# Binder substitutions at the interface with an Acinetobacter outer membrane lipoprotein-sorting protein

Target, the outer membrane lipoprotein-sorting protein or possibly one domain of it: MRLVISSVLLCLGMTSLHAAPLLSASIMRETQTIGNDGVTRTSVFQERMYRNTQNIWIERVLPKHHQHGQEKGGHKHLDLAEAAQHYFIDHKKQPKLNLVLMEDKTVVHLQDADVDMLGLSNCWSCVYSLIDPKSLKAMTVKKKDANTTWYETQNKKNKMSIEWDNRNNIAKRVEVRSLDGLRYDILKANIQQVNIAEPWKTYSKFTTKDYSDFGD

Starting design, a 68-residue minibinder: MTIILDDDDPKLIKELFLLFAEELWASPPTPPNKVLFTVETKKYRYEFYQDKRGNPMMRKIPLKEKKQ

The two are predicted to dock like this:
Amino acid sequence: MRLVISSVLLCLGMTSLHAAPLLSASIMRETQTIGNDGVTRTSVFQERMYRNTQNIWIERVLPKHHQHGQEKGGHKHLDLAEAAQHYFIDHKKQPKLNLVLMEDKTVVHLQDADVDMLGLSNCWSCVYSLIDPKSLKAMTVKKKDANTTWYETQNKKNKMSIEWDNRNNIAKRVEVRSLDGLRYDILKANIQQVNIAEPWKTYSKFTTKDYSDFGD
Amino acid sequence: MTIILDDDDPKLIKELFLLFAEELWASPPTPPNKVLFTVETKKYRYEFYQDKRGNPMMRKIPLKEKKQ
Repeated sequence: MRLVISSVLLCLGMTSLHAAPLLSASIMRETQTIGNDGVTRTSVFQERMYRNTQNIWIERVLPKHHQHGQEKGGHKHLDLAEAAQHYFIDHKKQPKLNLVLMEDKTVVHLQDADVDMLGLSNCWSCVYSLIDPKSLKAMTVKKKDANTTWYETQNKKNKMSIEWDNRNNIAKRVEVRSLDGLRYDILKANIQQVNIAEPWKTYSKFTTKDYSDFGD
Repeated sequence: MTIILDDDDPKLIKELFLLFAEELWASPPTPPNKVLFTVETKKYRYEFYQDKRGNPMMRKIPLKEKKQ
């Protein structure tokens, strides 16, 4: 009895001591355009995503900058372009988005119209998987193994290629190239599971604002 | 700062740009659109800078024929 209880407790204790693992994605996005001036412009930016089945956290990697508000009593301009994005499923099973200003300890609640106005995604699965999984049904499978499926498609203007992680249901690479050769967009994601504190739990005591309070 | 290269090596240029991006992400912001680093080859000038959104940017400019 004692030995059996200890074995069960050890197994349950190990699983109970860990928060549910999160999927972490280190995302690099590269965009290149060739302008009418003959100048080729290449831009990169980096994001980090953490997700589970009910929450997605996205933050940009930005140039290092000073903490706003610390020298001025903690109140500053709110820069929504630098906010972390928290997508979550609410009690009515509707996807919602909050913008979280970690440096200002402020969370901004968005209505659906606000999300559209800001040009952000209302598509949970598009954010969760880095591409709309429904779009894969219309694509050609070029190659498949146990871990990865390679999809391709082409329309009149663009060729698209996707490397899909079969286990985690997420794109590891999305490449779109215009057929005229003037533009490409490439997303690469390095996927791993991590045991960290859930980032969306850090703002429970932040100041709350509605987006309508900002005006444009 | 300008580096001169004998040959146009796209892989090397890309590696230099990615190193620049890593440095930029670890540093305080710079004025937008100010060229911080230049690589010149026989055919192109590559200028590295930060755009107004904070993103590392490289532009590849064809060099004109020398006159006089």

The site comprised a stretch of target strand from Gly38 to Gln46, neighbouring residues including Met28, Glu30 and Arg60, and a loop from Val61 to His66. Strand 4 of the binder paired with the target strand through backbone hydrogen bonds. The binder's first helix lay against the site, and the loop following it met the target loop.

All structures and all changes in binding were computed predictions, and none was checked by measurement. Each mutant carried one binder substitution and was compared with the incumbent, the best design up to that point.

## 1. p.Pro56Asp

The p.Pro56Asp substitution was predicted to impair binding severely. In strand 4, proline had packed against target Val44, and aspartate kept only the backbone hydrogen bond to it. The binder shifted, and its Trp25 lost contact with target Met28, Val44 and Phe45. A carboxylate, which is costly to remove from water, probably suited these hydrophobic surroundings poorly.

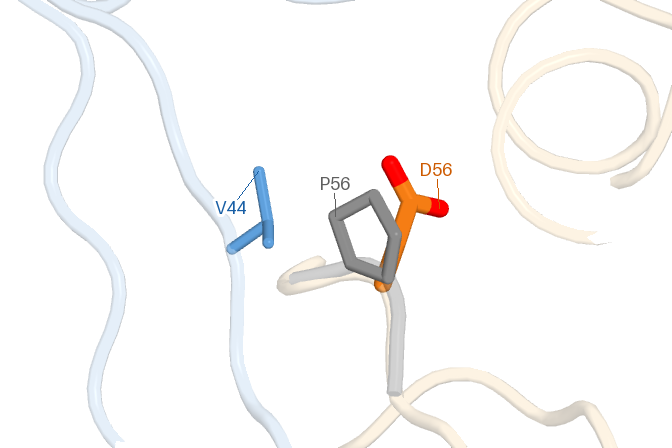
The p.Pro56Asp substitution beside target Val44, with the old side chain in gray, the new one in orange and the target in blue. Throughout, dashed lines are the polar contacts of just the one model drawn; the text counts only contacts that most of the models share.

## 2. p.Met58Ala

The p.Met58Ala mutant ranked worse than the incumbent. This strand 4 position retained its backbone hydrogen bond with target Thr42, but alanine was too short to pack against that residue as methionine had. The side chain therefore appeared to contribute beyond strand pairing alone.

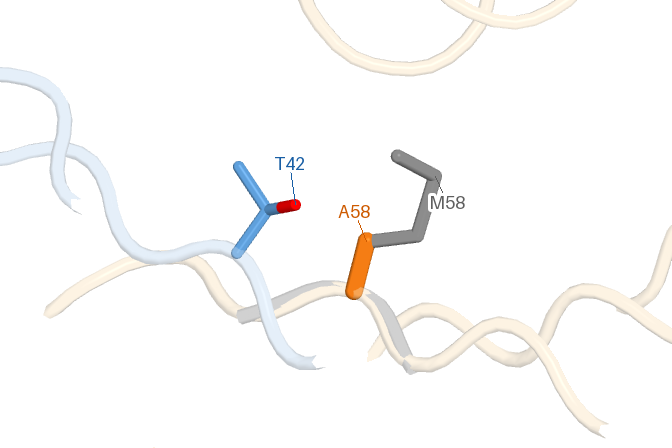
The p.Met58Ala substitution with target Thr42.

## 3. p.Arg53Lys

The calculation was essentially indifferent to p.Arg53Lys. In the loop before strand 4, arginine had formed a backbone-mediated hydrogen bond with target Arg60 while placing a like charge nearby. Lysine made no persistent contact, and binder Pro56 gained a hydrogen bond to target Ser43. These gains and losses may have cancelled.

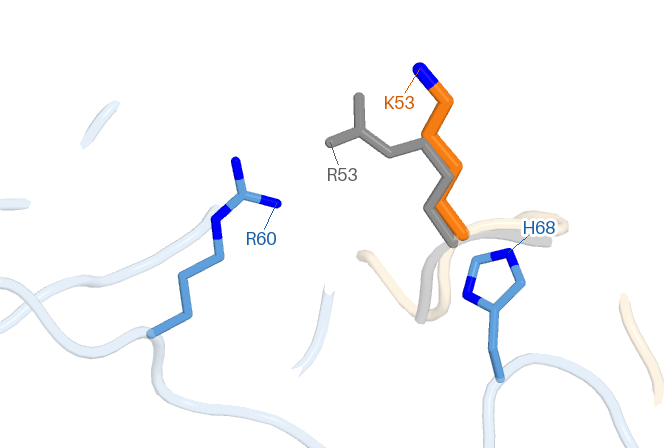
The p.Arg53Lys substitution with target Arg60 and His68.

## 4. p.Val39Leu

With p.Val39Leu, the ranking stayed about the same. Neither side chain at this strand 2 position made lasting contact with the target, consistent with a conservative hydrophobic exchange outside the interface.

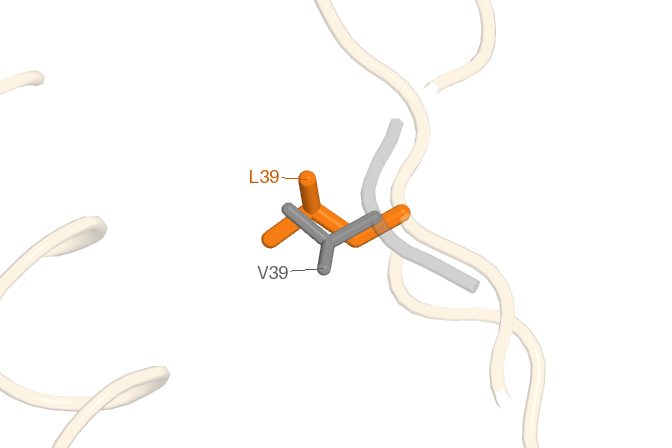
The p.Val39Leu substitution, with no target residue near enough to be drawn.

## 5. p.Asn55Phe

The calculation strongly disfavored p.Asn55Phe. The strand 4 asparagine had hydrogen-bonded to target Arg60. Phenylalanine instead packed against target Phe45 and Arg60, while binder Pro29 lost its contact with target Pro63. The new nonpolar contacts apparently could not compensate for removing a polar partner from the arginine and disturbing the loop interface.

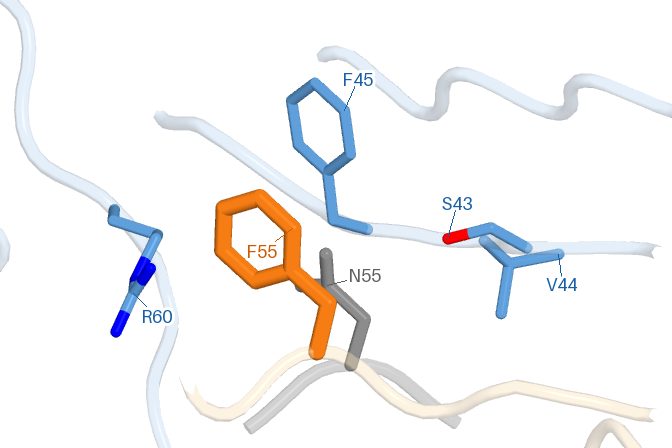
The p.Asn55Phe substitution among target Ser43, Val44, Phe45 and Arg60.

## 6. p.Ala26Gly

Predicted binding was practically unchanged by p.Ala26Gly. At the end of helix 1, both alanine and glycine only grazed target Lys64, so the methyl group seemed to add little.

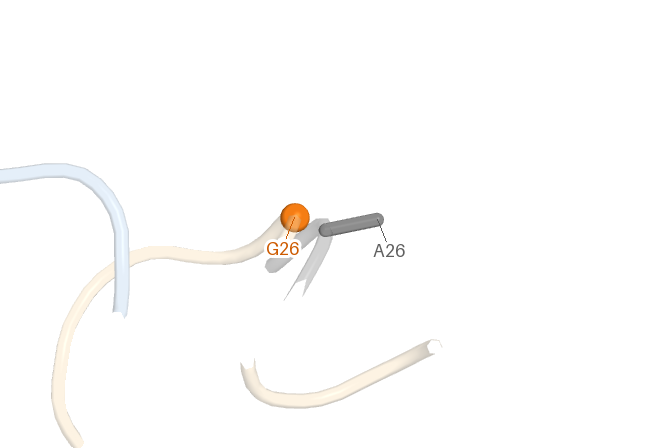
The p.Ala26Gly substitution, with no target residue within drawing range.

## 7. p.Ser27Thr

The p.Ser27Thr mutant ranked far worse. This loop serine had lightly touched target Pro63 and Lys64, whereas threonine touched only Pro63. Binder Trp25 also lost its packing on target Val61, as did binder Pro29 on target Pro63. Threonine branches next to the backbone and may have distorted the loop that positioned these neighbours.

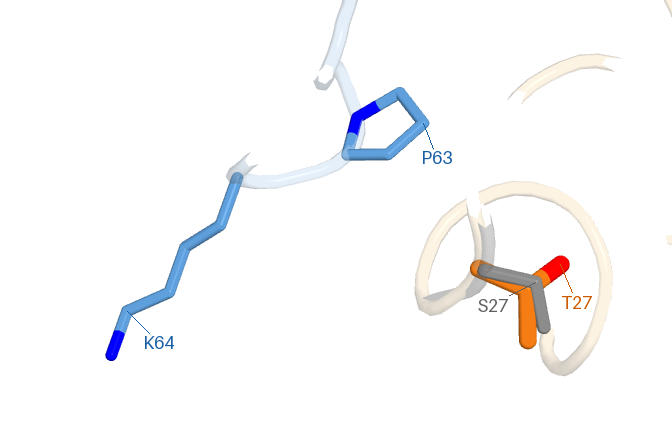
The p.Ser27Thr substitution with target Pro63 and Lys64.

## 8. p.Pro29Val

The p.Pro29Val substitution was predicted to impair binding. The loop proline had rested against target Pro63 and His65, but valine held no stable contact. Hydrophobicity alone thus seemed insufficient, and the shape or backbone restraint of the proline ring probably mattered.

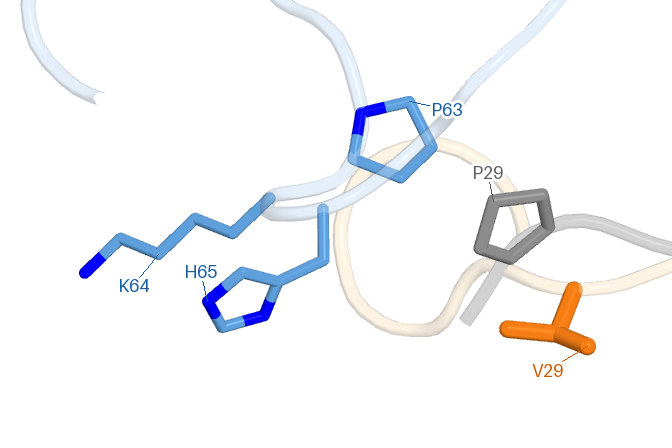
The p.Pro29Val substitution with target Pro63, Lys64 and His65.

## 9. p.Pro28Gln

The p.Pro28Gln mutant ranked about level with the incumbent. Proline had made marginal contact with target Lys64, and glutamine brushed target Pro63, Lys64 and His66 without engaging them firmly. Unlike binder Pro29, this loop proline had little packing to lose.

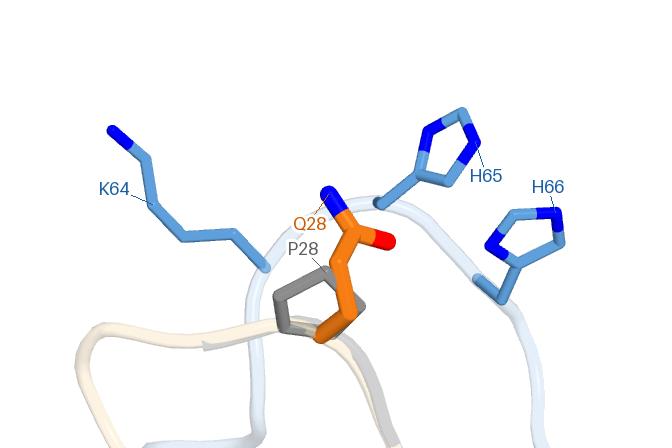
The p.Pro28Gln substitution with target Lys64, His65 and His66.

## 10. p.Leu18Met

The calculation neither favored nor disfavored p.Leu18Met appreciably. In helix 1, leucine had only skimmed target Val44, while the longer, flexible methionine packed against target Met28. The contacts did not explain why this added packing brought no clear benefit.

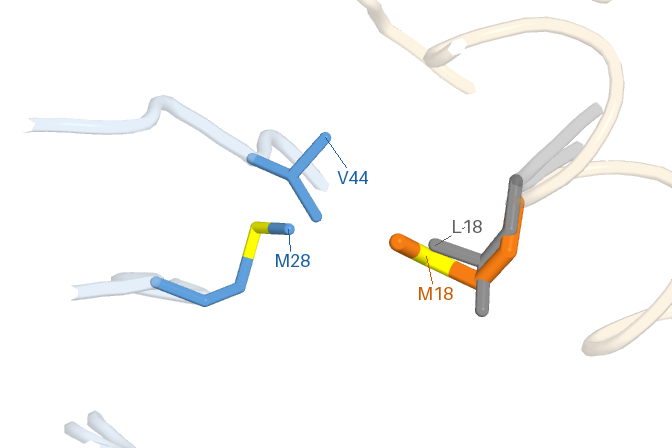
The p.Leu18Met substitution with target Met28 and Val44.

## 11. p.Gly54Tyr

The p.Gly54Tyr substitution was predicted to improve binding. At the start of strand 4, glycine had scarcely reached target Pro63, whereas tyrosine packed against target Leu62 and Pro63. Aromatic rings pack well on leucine and proline, and this one probably covered nonpolar surface that glycine had left unused. The mutant became the incumbent, and Tyr54 was carried forward.

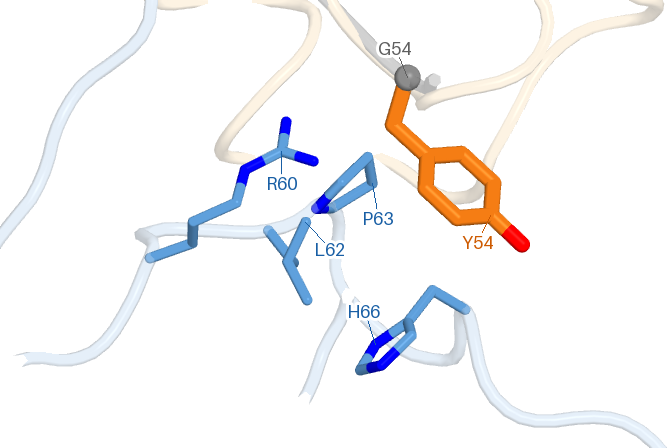
The p.Gly54Tyr substitution among target Arg60, Leu62, Pro63 and His66.

## 12. p.Trp25Phe

The p.Trp25Phe mutant was heavily disfavored by the calculation. From helix 1, tryptophan had spanned target Met28, Val44, Phe45, Gln46 and Val61. Phenylalanine retained only Gln46 and Val61, and binder Pro56 lost its packing on target Val44. The smaller ring was probably unable to fill this broad, largely hydrophobic patch.

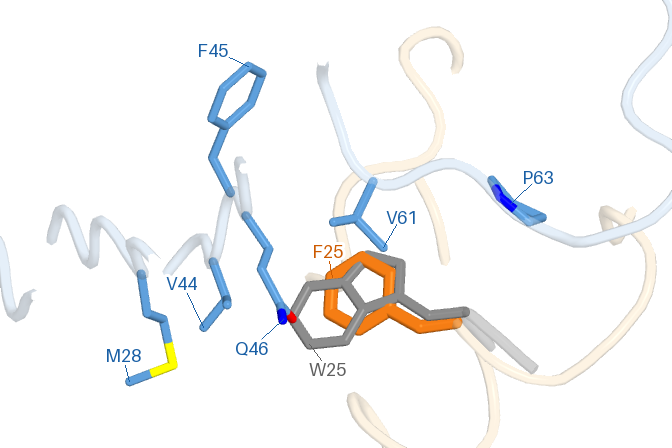
The p.Trp25Phe substitution among target Met28, Val44, Phe45, Gln46, Val61 and Pro63.

## 13. p.Leu24Asn

For p.Leu24Asn, the calculation predicted greatly impaired binding. Both residues at this helix 1 position only grazed target Pro63, so direct contacts did not account for the result. The binder moved, however, and its Trp25 came away from target Met28, Val44 and Gln46, although its Pro56 gained a hydrogen bond to target Ser43. Leucine may have supported the helix and the adjacent tryptophan in a way that asparagine, polar and a poor helix former, could not.

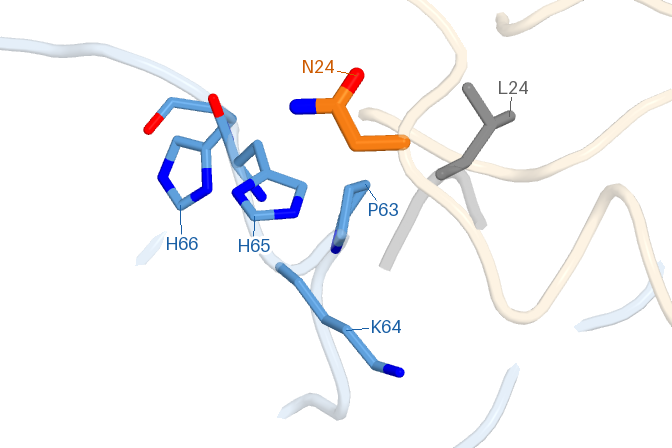
The p.Leu24Asn substitution with target Pro63, Lys64, His65 and His66, the old binder superposed on the new pose.

## 14. p.Pro62Lys

The p.Pro62Lys substitution left the ranking much as it was. At the far end of strand 4, proline had packed against target Gly38, and lysine found no consistent partner. This peripheral contact appeared dispensable.

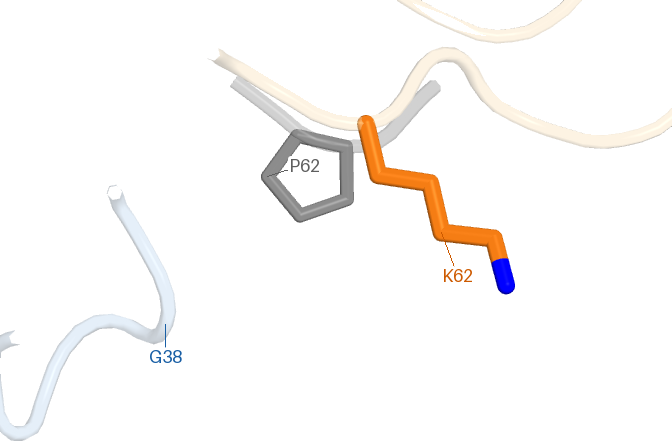
The p.Pro62Lys substitution with target Gly38.

## 15. p.Pro56Ala

The p.Pro56Ala mutant ranked better than the incumbent. Alanine gave up proline's packing on target Val44 but kept the backbone hydrogen bond, and binder Asn55 gained packing on target Phe45. Aspartate had lost the same Val44 packing with the opposite outcome, which pointed to its charge or shape as the problem. Small, neutral alanine may have relieved proline's constraint on the strand without that penalty. The substitution was retained.

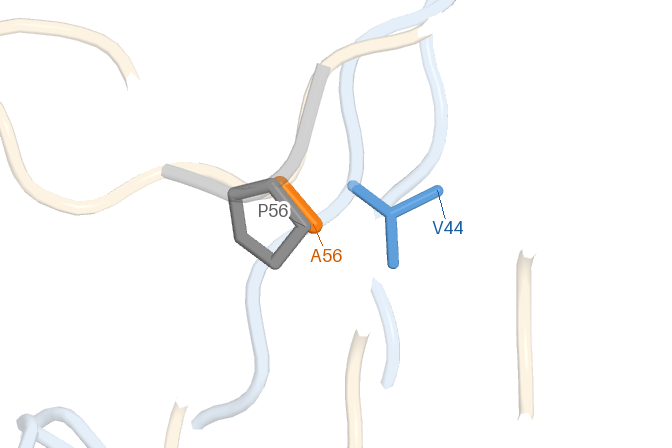
The p.Pro56Ala substitution with target Val44.

## Final design

The best design combined p.Gly54Tyr and p.Pro56Ala and had this sequence: MTIILDDDDPKLIKELFLLFAEELWASPPTPPNKVLFTVETKKYRYEFYQDKRYNAMMRKIPLKEKKQ

It ranked far better than the starting design, and its interface was predicted with confidence. In this model, binder Tyr54 also packed against target Glu82, and binder Ser27 formed a backbone hydrogen bond with target Lys64.

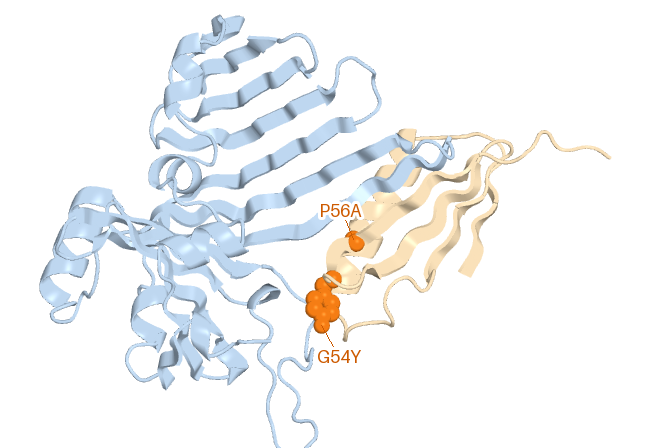
The final complex, with the target in pale blue, the binder in pale orange and side chains that differ from the start as orange spheres.

## What the predictions favored for this target

The predictions favored a binder strand paired through positions 56, 58 and 60 with target Val44, Thr42 and Thr40. Along it, they preferred an aromatic side chain at 54 against target Leu62 and Pro63, and a hydrogen-bonding asparagine at 55 for target Arg60. Position 56 did best with a small, uncharged residue, and 58 with one long enough to pack on target Thr42.

Outside the strand, the calculation favored the large ring of binder Trp25 on the patch around target Val44 and Phe45, with Leu24 and Ser27 apparently supporting its placement. It also favored binder Pro29 against target Pro63 and His65. The salt bridge from binder Lys14 to target Glu30 and the packing of binder Phe17 on target Val44 persisted, but neither residue was varied.

The changes to avoid, according to the predictions, were a polar residue at binder position 24, a smaller ring at 25, branching at 27, loss of proline at 29, aromatic bulk at 55, negative charge at 56 and truncation at 58, each inferred from a single substitution. Binder positions 18, 26, 28, 39, 53 and 62 tolerated the replacements tried, without a clear predicted gain.